# Editing a nanobody against a Clostridium botulinum DUF6673 protein

The target was a DUF6673 family protein from Clostridium botulinum, possibly a single domain of it.

Target sequence: MLINNVEIEDLDLLDADVAERYQGALEKMEKAEKIETTNLSEIIRHECGKVFDFLNEVFGEGTDKKIFGNKTNYGECENAFKQLIDYANKEVKNITKKFK

Starting nanobody, numbered sequentially: EVQLVESGGGLVQPGGSLRLSCAASGFTISSYNMAWFRQAPGKEREFVAESFIFGSTLYGASVVGRFTMSRDDSKNTVYLQMNSLRAEDTAVYYCAAKKGGNILGPFDYWGQGTLVTVSS

Computed backbone of the complex, before any changes:
Amino acid sequence: MLINNVEIEDLDLLDADVAERYQGALEKMEKAEKIETTNLSEIIRHECGKVFDFLNEVFGEGTDKKIFGNKTNYGECENAFKQLIDYANKEVKNITKKFK
Amino acid sequence: EVQLVESGGGLVQPGGSLRLSCAASGFTISSYNMAWFRQAPGKEREFVAESFIFGSTLYGASVVGRFTMSRDDSKNTVYLQMNSLRAEDTAVYYCAAKKGGNILGPFDYWGQGTLVTVSS
């Protein structure tokens, strides 16, 4: 699959282990610390860090570096997360559609 | 049609509290950065708070520690809890929404505003 035009392994949500990692990563992100600050740089680093951790848990260590390199850019991180979630939701719909 | 509708403004004494609401329609706030701005008479619009899609909040220095922004995606609504209000908090408060990417870029949607007056 393509995330920010970087090819990574497909997310196979029919595999129980993959589905467990994906759901666990979503729960960790939802429960992750939510900071309140006046510092924009701290917001960017904290929010991007959530996306880095999410990708590395789902696809393995180093996935964040593969997609983002050494950059910590909020727009790139948000787009990557949205692309992955959209891909995952589309796969669930396609699976359900095939069994109707 | 996209709409943002603020409510909860009013007259309050110094040291008091108010809770503002902003109900969104025509889009789902879960994929948007939501923000509060305010404008006092004769002043430029001032940033108050911005809620990011992963839940962290950026506050303006003049309100940090006194105001708390929150969102309820199930009601498609954002809130601004304003505590320890001061006369200088008197302004029209605006809700705004931005589809993600640019943290400091222009906001796509704006509400009509709700007036908050802090006076004895």

All structures and binding effects described here were computed, and none was measured.

## CDR2 and the target's helical face

Grafting p.Phe52Tyr and p.Leu58Asn onto the starting design, the initial running best, greatly loosened its predicted grip. Both edits lay in the binder's CDR2, where Phe52 had rested against target Ile43 and Tyr74, and Leu58 against target Thr38, Asn39, Leu40 and Ile43. The candidate could not be placed reliably on the target. Both edits brought polar groups to a partly hydrophobic surface, a plausible cost, although their effects could not be separated.

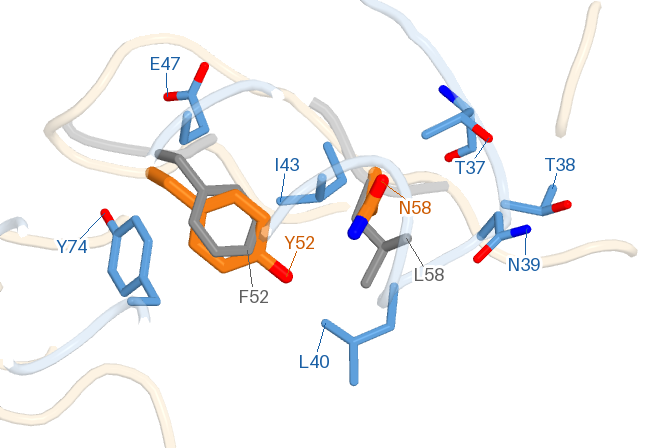
The edits p.Phe52Tyr and p.Leu58Asn overlaid on the earlier pose near target Leu40, Ile43 and Tyr74, with old side chains gray, new ones orange and target residues blue. Dashes in these pictures mark polar contacts in a single prediction; a bond that most other predictions lack is treated as absent in the text.

Relative to the running best, the candidate with p.Ser56Lys and p.Gly101His was predicted to bind far worse. Binder Ser56, in CDR2, had nestled against target Ile35 and Glu47, hydrogen-bonding to the backbone of the former and to the latter. Gly101, in CDR3, had made a backbone hydrogen bond to target Glu78. No dependable binding mode emerged, perhaps because larger side chains crowded these close approaches.

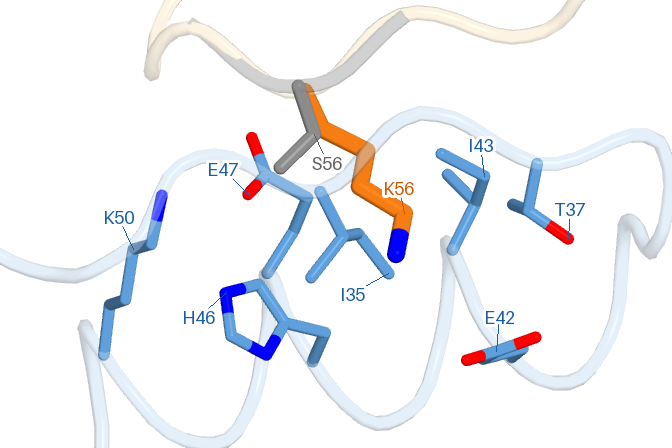
The edit p.Ser56Lys overlaid on the earlier pose near target Ile35, Ile43 and Glu47.

The pair p.Phe54Met and p.Gly100Pro counted as a predicted loss for binding. Binder Phe54 had lain among target Met29, Glu47, Val51 and Phe81. Methionine kept the backbone hydrogen bonds to target Glu47 and Lys50, but traded contact with Val51 for Lys50. In CDR3, Pro100 leaned on target Glu78, which glycine had only grazed, while binder Ile103 lost target Leu40. A flexible chain may have filled the hydrophobic site less well than a ring, or proline may have constrained the loop.

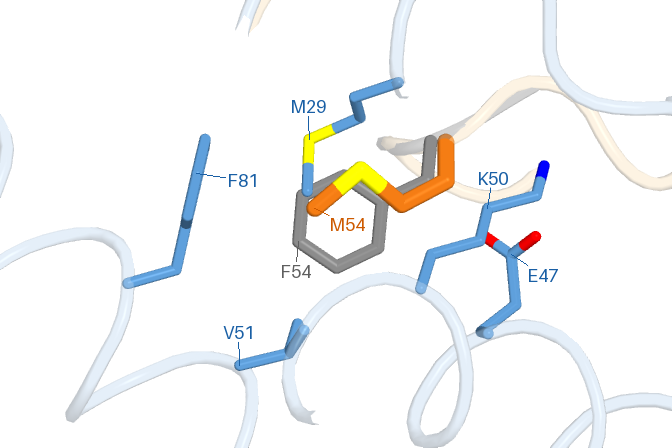
The edit p.Phe54Met among target Met29, Glu47, Val51 and Phe81.

## The pairing with the target's strand

With p.Thr57Arg and p.Leu58Val installed, the nanobody was expected to be a far inferior binder. Binder Thr57 had formed backbone hydrogen bonds with target Ile35 and Thr37, pairing CDR2 with a target strand. The model gave no trustworthy arrangement for this candidate. Valine may have been too short to cover the patch under Leu58, or arginine may have disturbed the pairing.

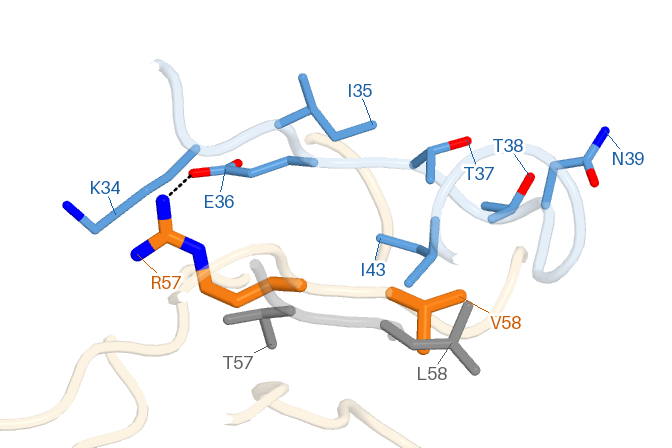
The edits p.Thr57Arg and p.Leu58Val beside target Ile35, Thr37, Thr38 and Ile43.

Grafting p.Asn33Arg and p.Thr57Val onto the running best improved its predicted grip. In the binder's CDR1, Asn33 had hydrogen-bonded to target Tyr74, whereas arginine lay against that residue. Val57 preserved the backbone pairing with target Ile35 and Thr37. Valine suits an extended strand, and arginine offers a long surface to an aromatic ring, so either could have helped. Both edits were carried forward.

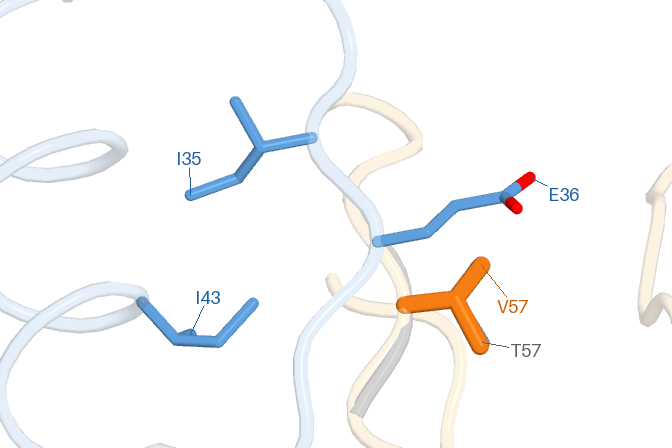
The edit p.Thr57Val beside target Ile35, Glu36 and Ile43.

Relative to the new running best, p.Gly55Tyr with p.Ser56Asp gave much weaker predicted binding. Binder Gly55 had only brushed target Lys34 and Glu47, while Ser56 had hydrogen-bonded to Glu47 and the Ile35 backbone. The candidate's position on the target was left uncertain. Aspartate would have put a negative charge beside target Glu47, and tyrosine may have strained a turn suited to glycine.

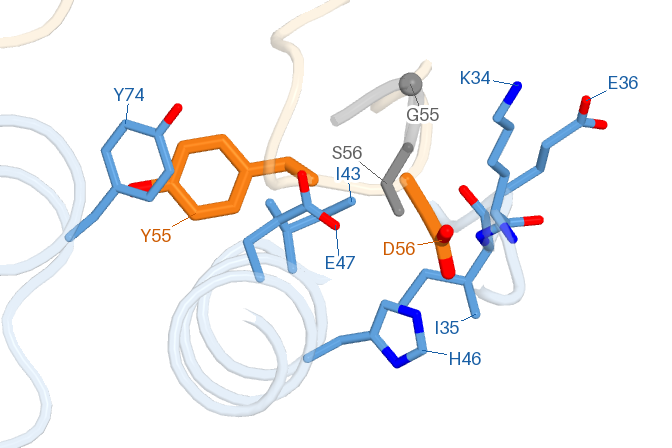
The edits p.Gly55Tyr and p.Ser56Asp overlaid on the earlier pose near target Lys34, Ile35 and Glu47.

The combination of p.Ile53Val and p.Ser56Tyr was a heavy predicted loss. Binder Ile53, in CDR2, had touched target Glu78, and no reliable complex was obtained after the edits. Tyrosine retained a hydroxyl at position 56, but on a ring probably too bulky for the space by target Ile35 and Glu47. Shortening residue 53 might also have contributed.

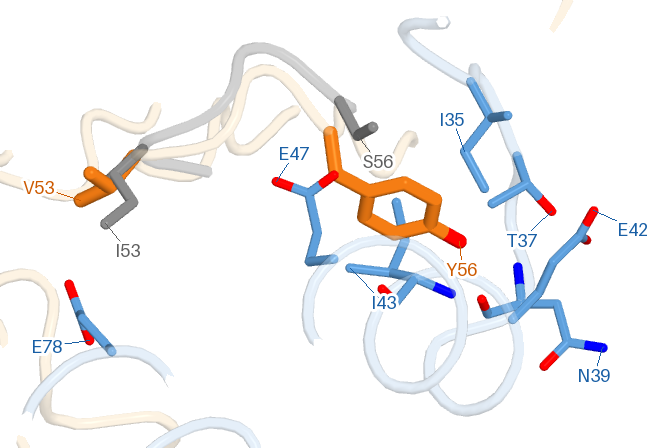
The edits p.Ile53Val and p.Ser56Tyr overlaid on the earlier pose near target Ile35, Glu47 and Glu78.

With p.Val57Ile and p.Gly101Phe installed, the binder was predicted to be inferior. Its Ile57 kept the strand pairing and added contact with target Glu36. Phe101 reached target Asn79 and Lys82 but gave up glycine's backbone hydrogen bond to Glu78. Binder Ile53 gained a backbone hydrogen bond to target Tyr74. The additions apparently did not make up for the disturbance in CDR3.

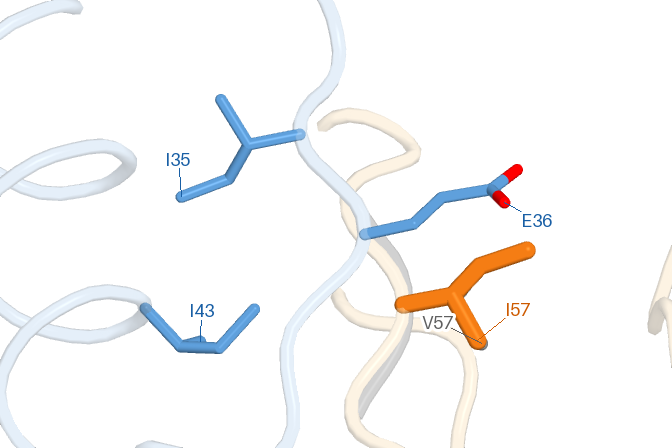
The edit p.Val57Ile beside target Ile35, Glu36 and Ile43.

Grafting p.Arg33His and p.Val57Ile onto the running best left its predicted grip about the same. Binder His33 stayed against target Tyr74 and added hydrogen bonds to it and to Glu78. Ile57 again touched target Glu36, to which binder Tyr59 now hydrogen-bonded. The extra contacts brought no evident benefit, and neither edit was kept. Isoleucine's apparent tolerance here pointed to Phe101 as the likelier problem in the previous candidate.

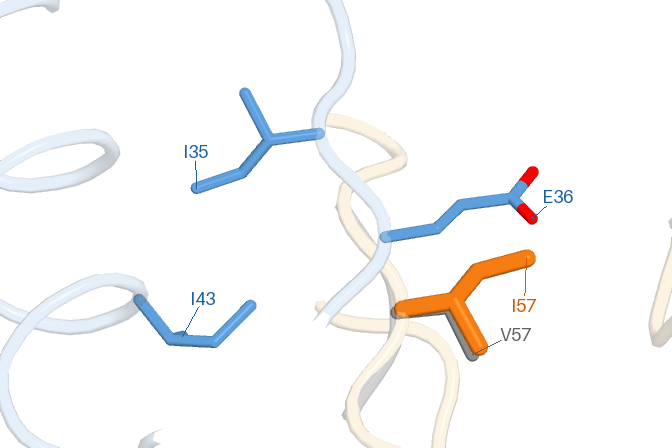
The edit p.Val57Ile near target Ile35, Glu36 and Ile43.

## Around target Ile43, Tyr74 and Glu78

Relative to the running best, the candidate with p.Ile53Leu and p.Ile103Thr was predicted to bind better. Where binder Ile53 had touched only target Glu78, leucine also met Tyr74 and Phe81 and made backbone hydrogen bonds to Glu47 and Tyr74. Binder Arg33 gained a salt bridge with target Glu78. In CDR3, Thr103 gave up isoleucine's contacts with target Leu40, Ile44 and Tyr74. Leucine, which branches farther from the backbone, may have seated CDR2 well enough to outweigh that loss. Both edits were carried forward.

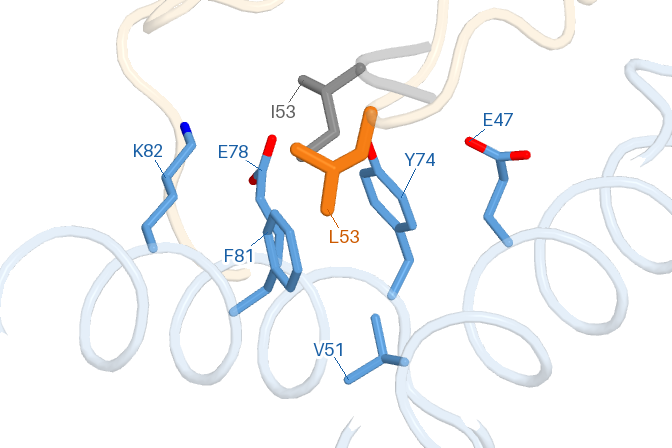
The edit p.Ile53Leu among target Glu47, Tyr74, Glu78 and Phe81.

The pair p.Ser56Val and p.Leu58Thr amounted to a large predicted loss. Binder Ser56 had by then been touching target Ile43 as well as Ile35 and Glu47, and Leu58 had still covered target Thr38 through Leu40 and Ile43. No credible placement was found. Valine lacked serine's hydrogen-bonding hydroxyl and threonine lacked leucine's hydrophobic reach, so either could have been responsible.

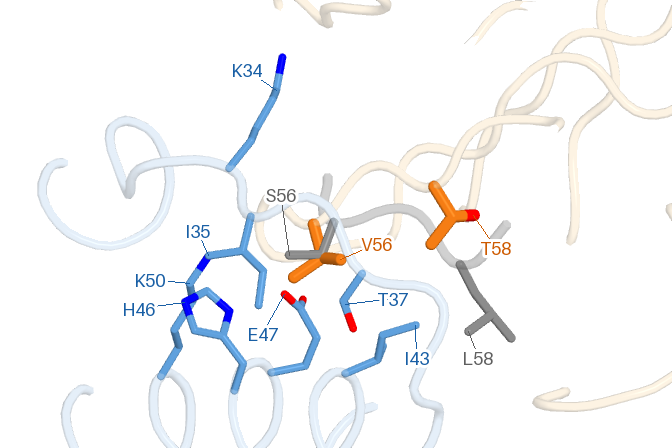
The edits p.Ser56Val and p.Leu58Thr near target Ile35, Thr37, Ile43 and Glu47.

With p.Arg33Phe and p.Leu58Asn installed, the nanobody was expected to bind far less well. The complex could not be modelled with any certainty. Phenylalanine could not replace binder Arg33's salt bridge with target Glu78, and asparagine was a poor chemical match for target Leu40 and Ile43. Every replacement of Leu58 had accompanied a large predicted decline, although always alongside another edit.

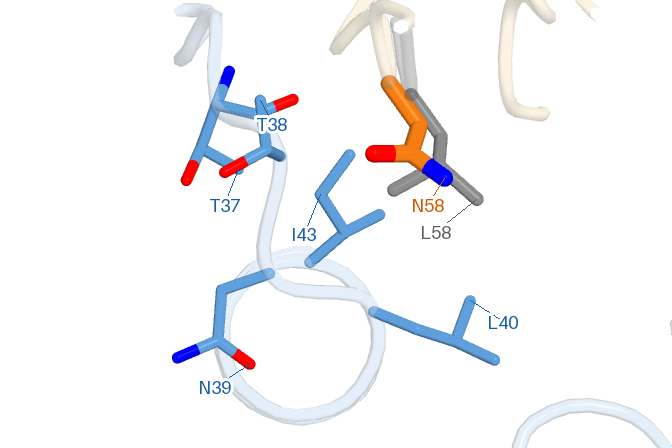
The edit p.Leu58Asn beside target Thr38, Asn39, Leu40 and Ile43.

Grafting p.Ser31Asn and p.Phe52Ala onto the running best loosened its predicted grip. In CDR1, binder Ser31 had made a backbone hydrogen bond to target Lys82, which asparagine merely skimmed. Phe52 had contacted target Ile43, Glu47 and Tyr74, but alanine reached only Glu47. Binder Leu53 lost target Phe81, while Thr103 gained Tyr74. Removing the ring probably left a gap, though the lost hydrogen bond could also have mattered.

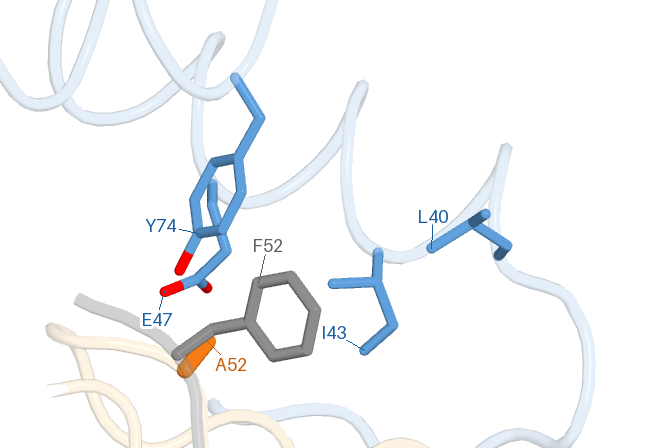
The edit p.Phe52Ala near target Ile43, Glu47 and Tyr74.

Relative to the running best, p.Phe52Trp with p.Tyr59Lys gave weaker predicted binding. Binder Trp52 extended to target Leu40 and Ile44 but left Glu47. In CDR2, Lys59 kept tyrosine's backbone pairing with target Thr37 and added a salt bridge to neighboring Glu36, and binder Phe54 gained a backbone hydrogen bond to target Lys50. However, binder Leu53 lost its hydrogen bond to target Glu47 and its packing against Tyr74 and Phe81. The larger ring may have displaced its neighbor.

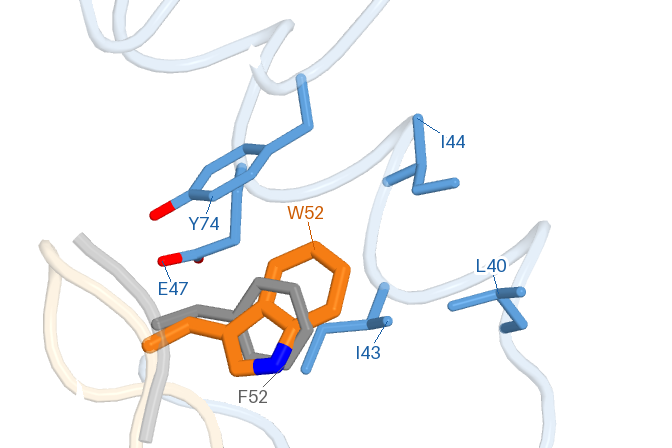
The edit p.Phe52Trp among target Leu40, Ile43, Ile44 and Tyr74.

The CDR3 pair p.Gly100Arg and p.Leu104Thr was a predicted win for binding. Binder Gly100 had scarcely reached target Glu78, whereas arginine lay along it, formed a salt bridge with it and hydrogen-bonded to target Tyr74. Thr104 relinquished leucine's contact with target Leu40. The new charge pairing was the more apparent explanation, although it was not tested alone. Both edits were carried forward.

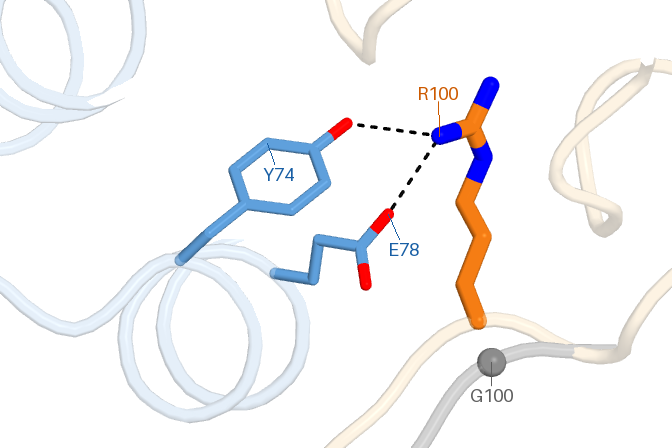
The edit p.Gly100Arg beside target Tyr74 and Glu78.

With p.Arg33Tyr and p.Phe52Trp installed, the binder was predicted to be far inferior. Its Tyr33 touched and hydrogen-bonded to target Tyr74 and Glu78, but the arginine salt bridge was gone. Trp52 again added target Leu40 and Ile44, and binder Leu53 again lost its hydrogen bond to target Glu47 and its contact with Phe81. Binder Leu58 also lost target Asn39. The recurring losses at Leu53 supported the inference that tryptophan unsettled CDR2.

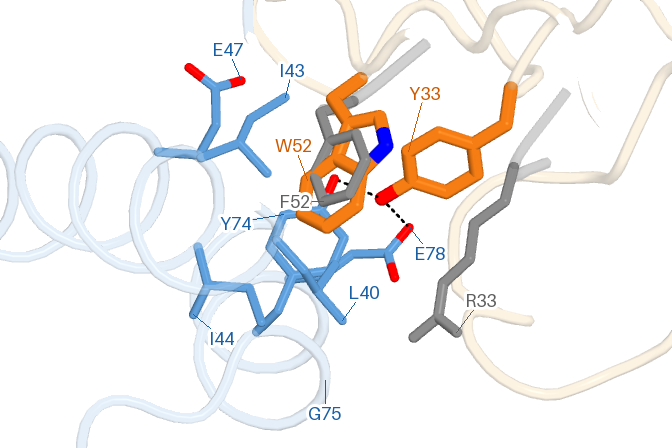
The edits p.Arg33Tyr and p.Phe52Trp near target Ile43, Glu47, Tyr74 and Glu78.

## The interface as a whole

The best design carried p.Asn33Arg, p.Ile53Leu, p.Thr57Val, p.Gly100Arg, p.Ile103Thr and p.Leu104Thr. It was predicted to bind far better than the starting nanobody, with a confidently modelled interface.

Final sequence: EVQLVESGGGLVQPGGSLRLSCAASGFTISSYRMAWFRQAPGKEREFVAESFLFGSVLYGASVVGRFTMSRDDSKNTVYLQMNSLRAEDTAVYYCAAKKRGNTTGPFDYWGQGTLVTVSS

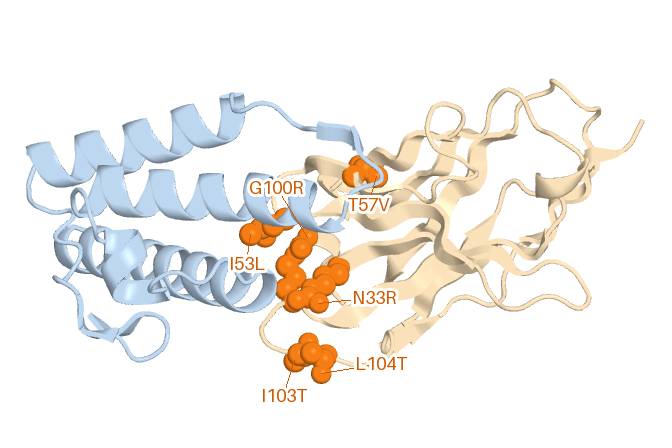
The final complex, with the target pale blue, the binder pale orange and side chains that differ from the start shown as orange spheres.

Because edits came in pairs, preferences at individual positions remained inferences. The predictions favored a closely fitted binder CDR2: phenylalanine at 52 against target Ile43 and Tyr74, leucine at 53 against Tyr74 and Phe81, and phenylalanine at 54 among Met29, Val51 and Phe81. They favored a small hydrogen-bonding serine at 56 beside target Glu47, and leucine at 58 over target Leu40 and Ile43. Binder positions 57 and 59 paired with the target strand through their backbones, with valine or isoleucine accommodated at 57.

Around target Tyr74 and Glu78, the predictions favored arginine at binder positions 33 and 100, with glycine at 101 preserving a backbone hydrogen bond. Hydrophobic contacts from binder positions 103 and 104 appeared dispensable. The edits to avoid were those that enlarged residues 55, 56 or 101, shortened Leu58 or made it polar, replaced Phe52, or put phenylalanine or tyrosine in place of Arg33. Added contacts were a poor guide when they came at the expense of the existing fit.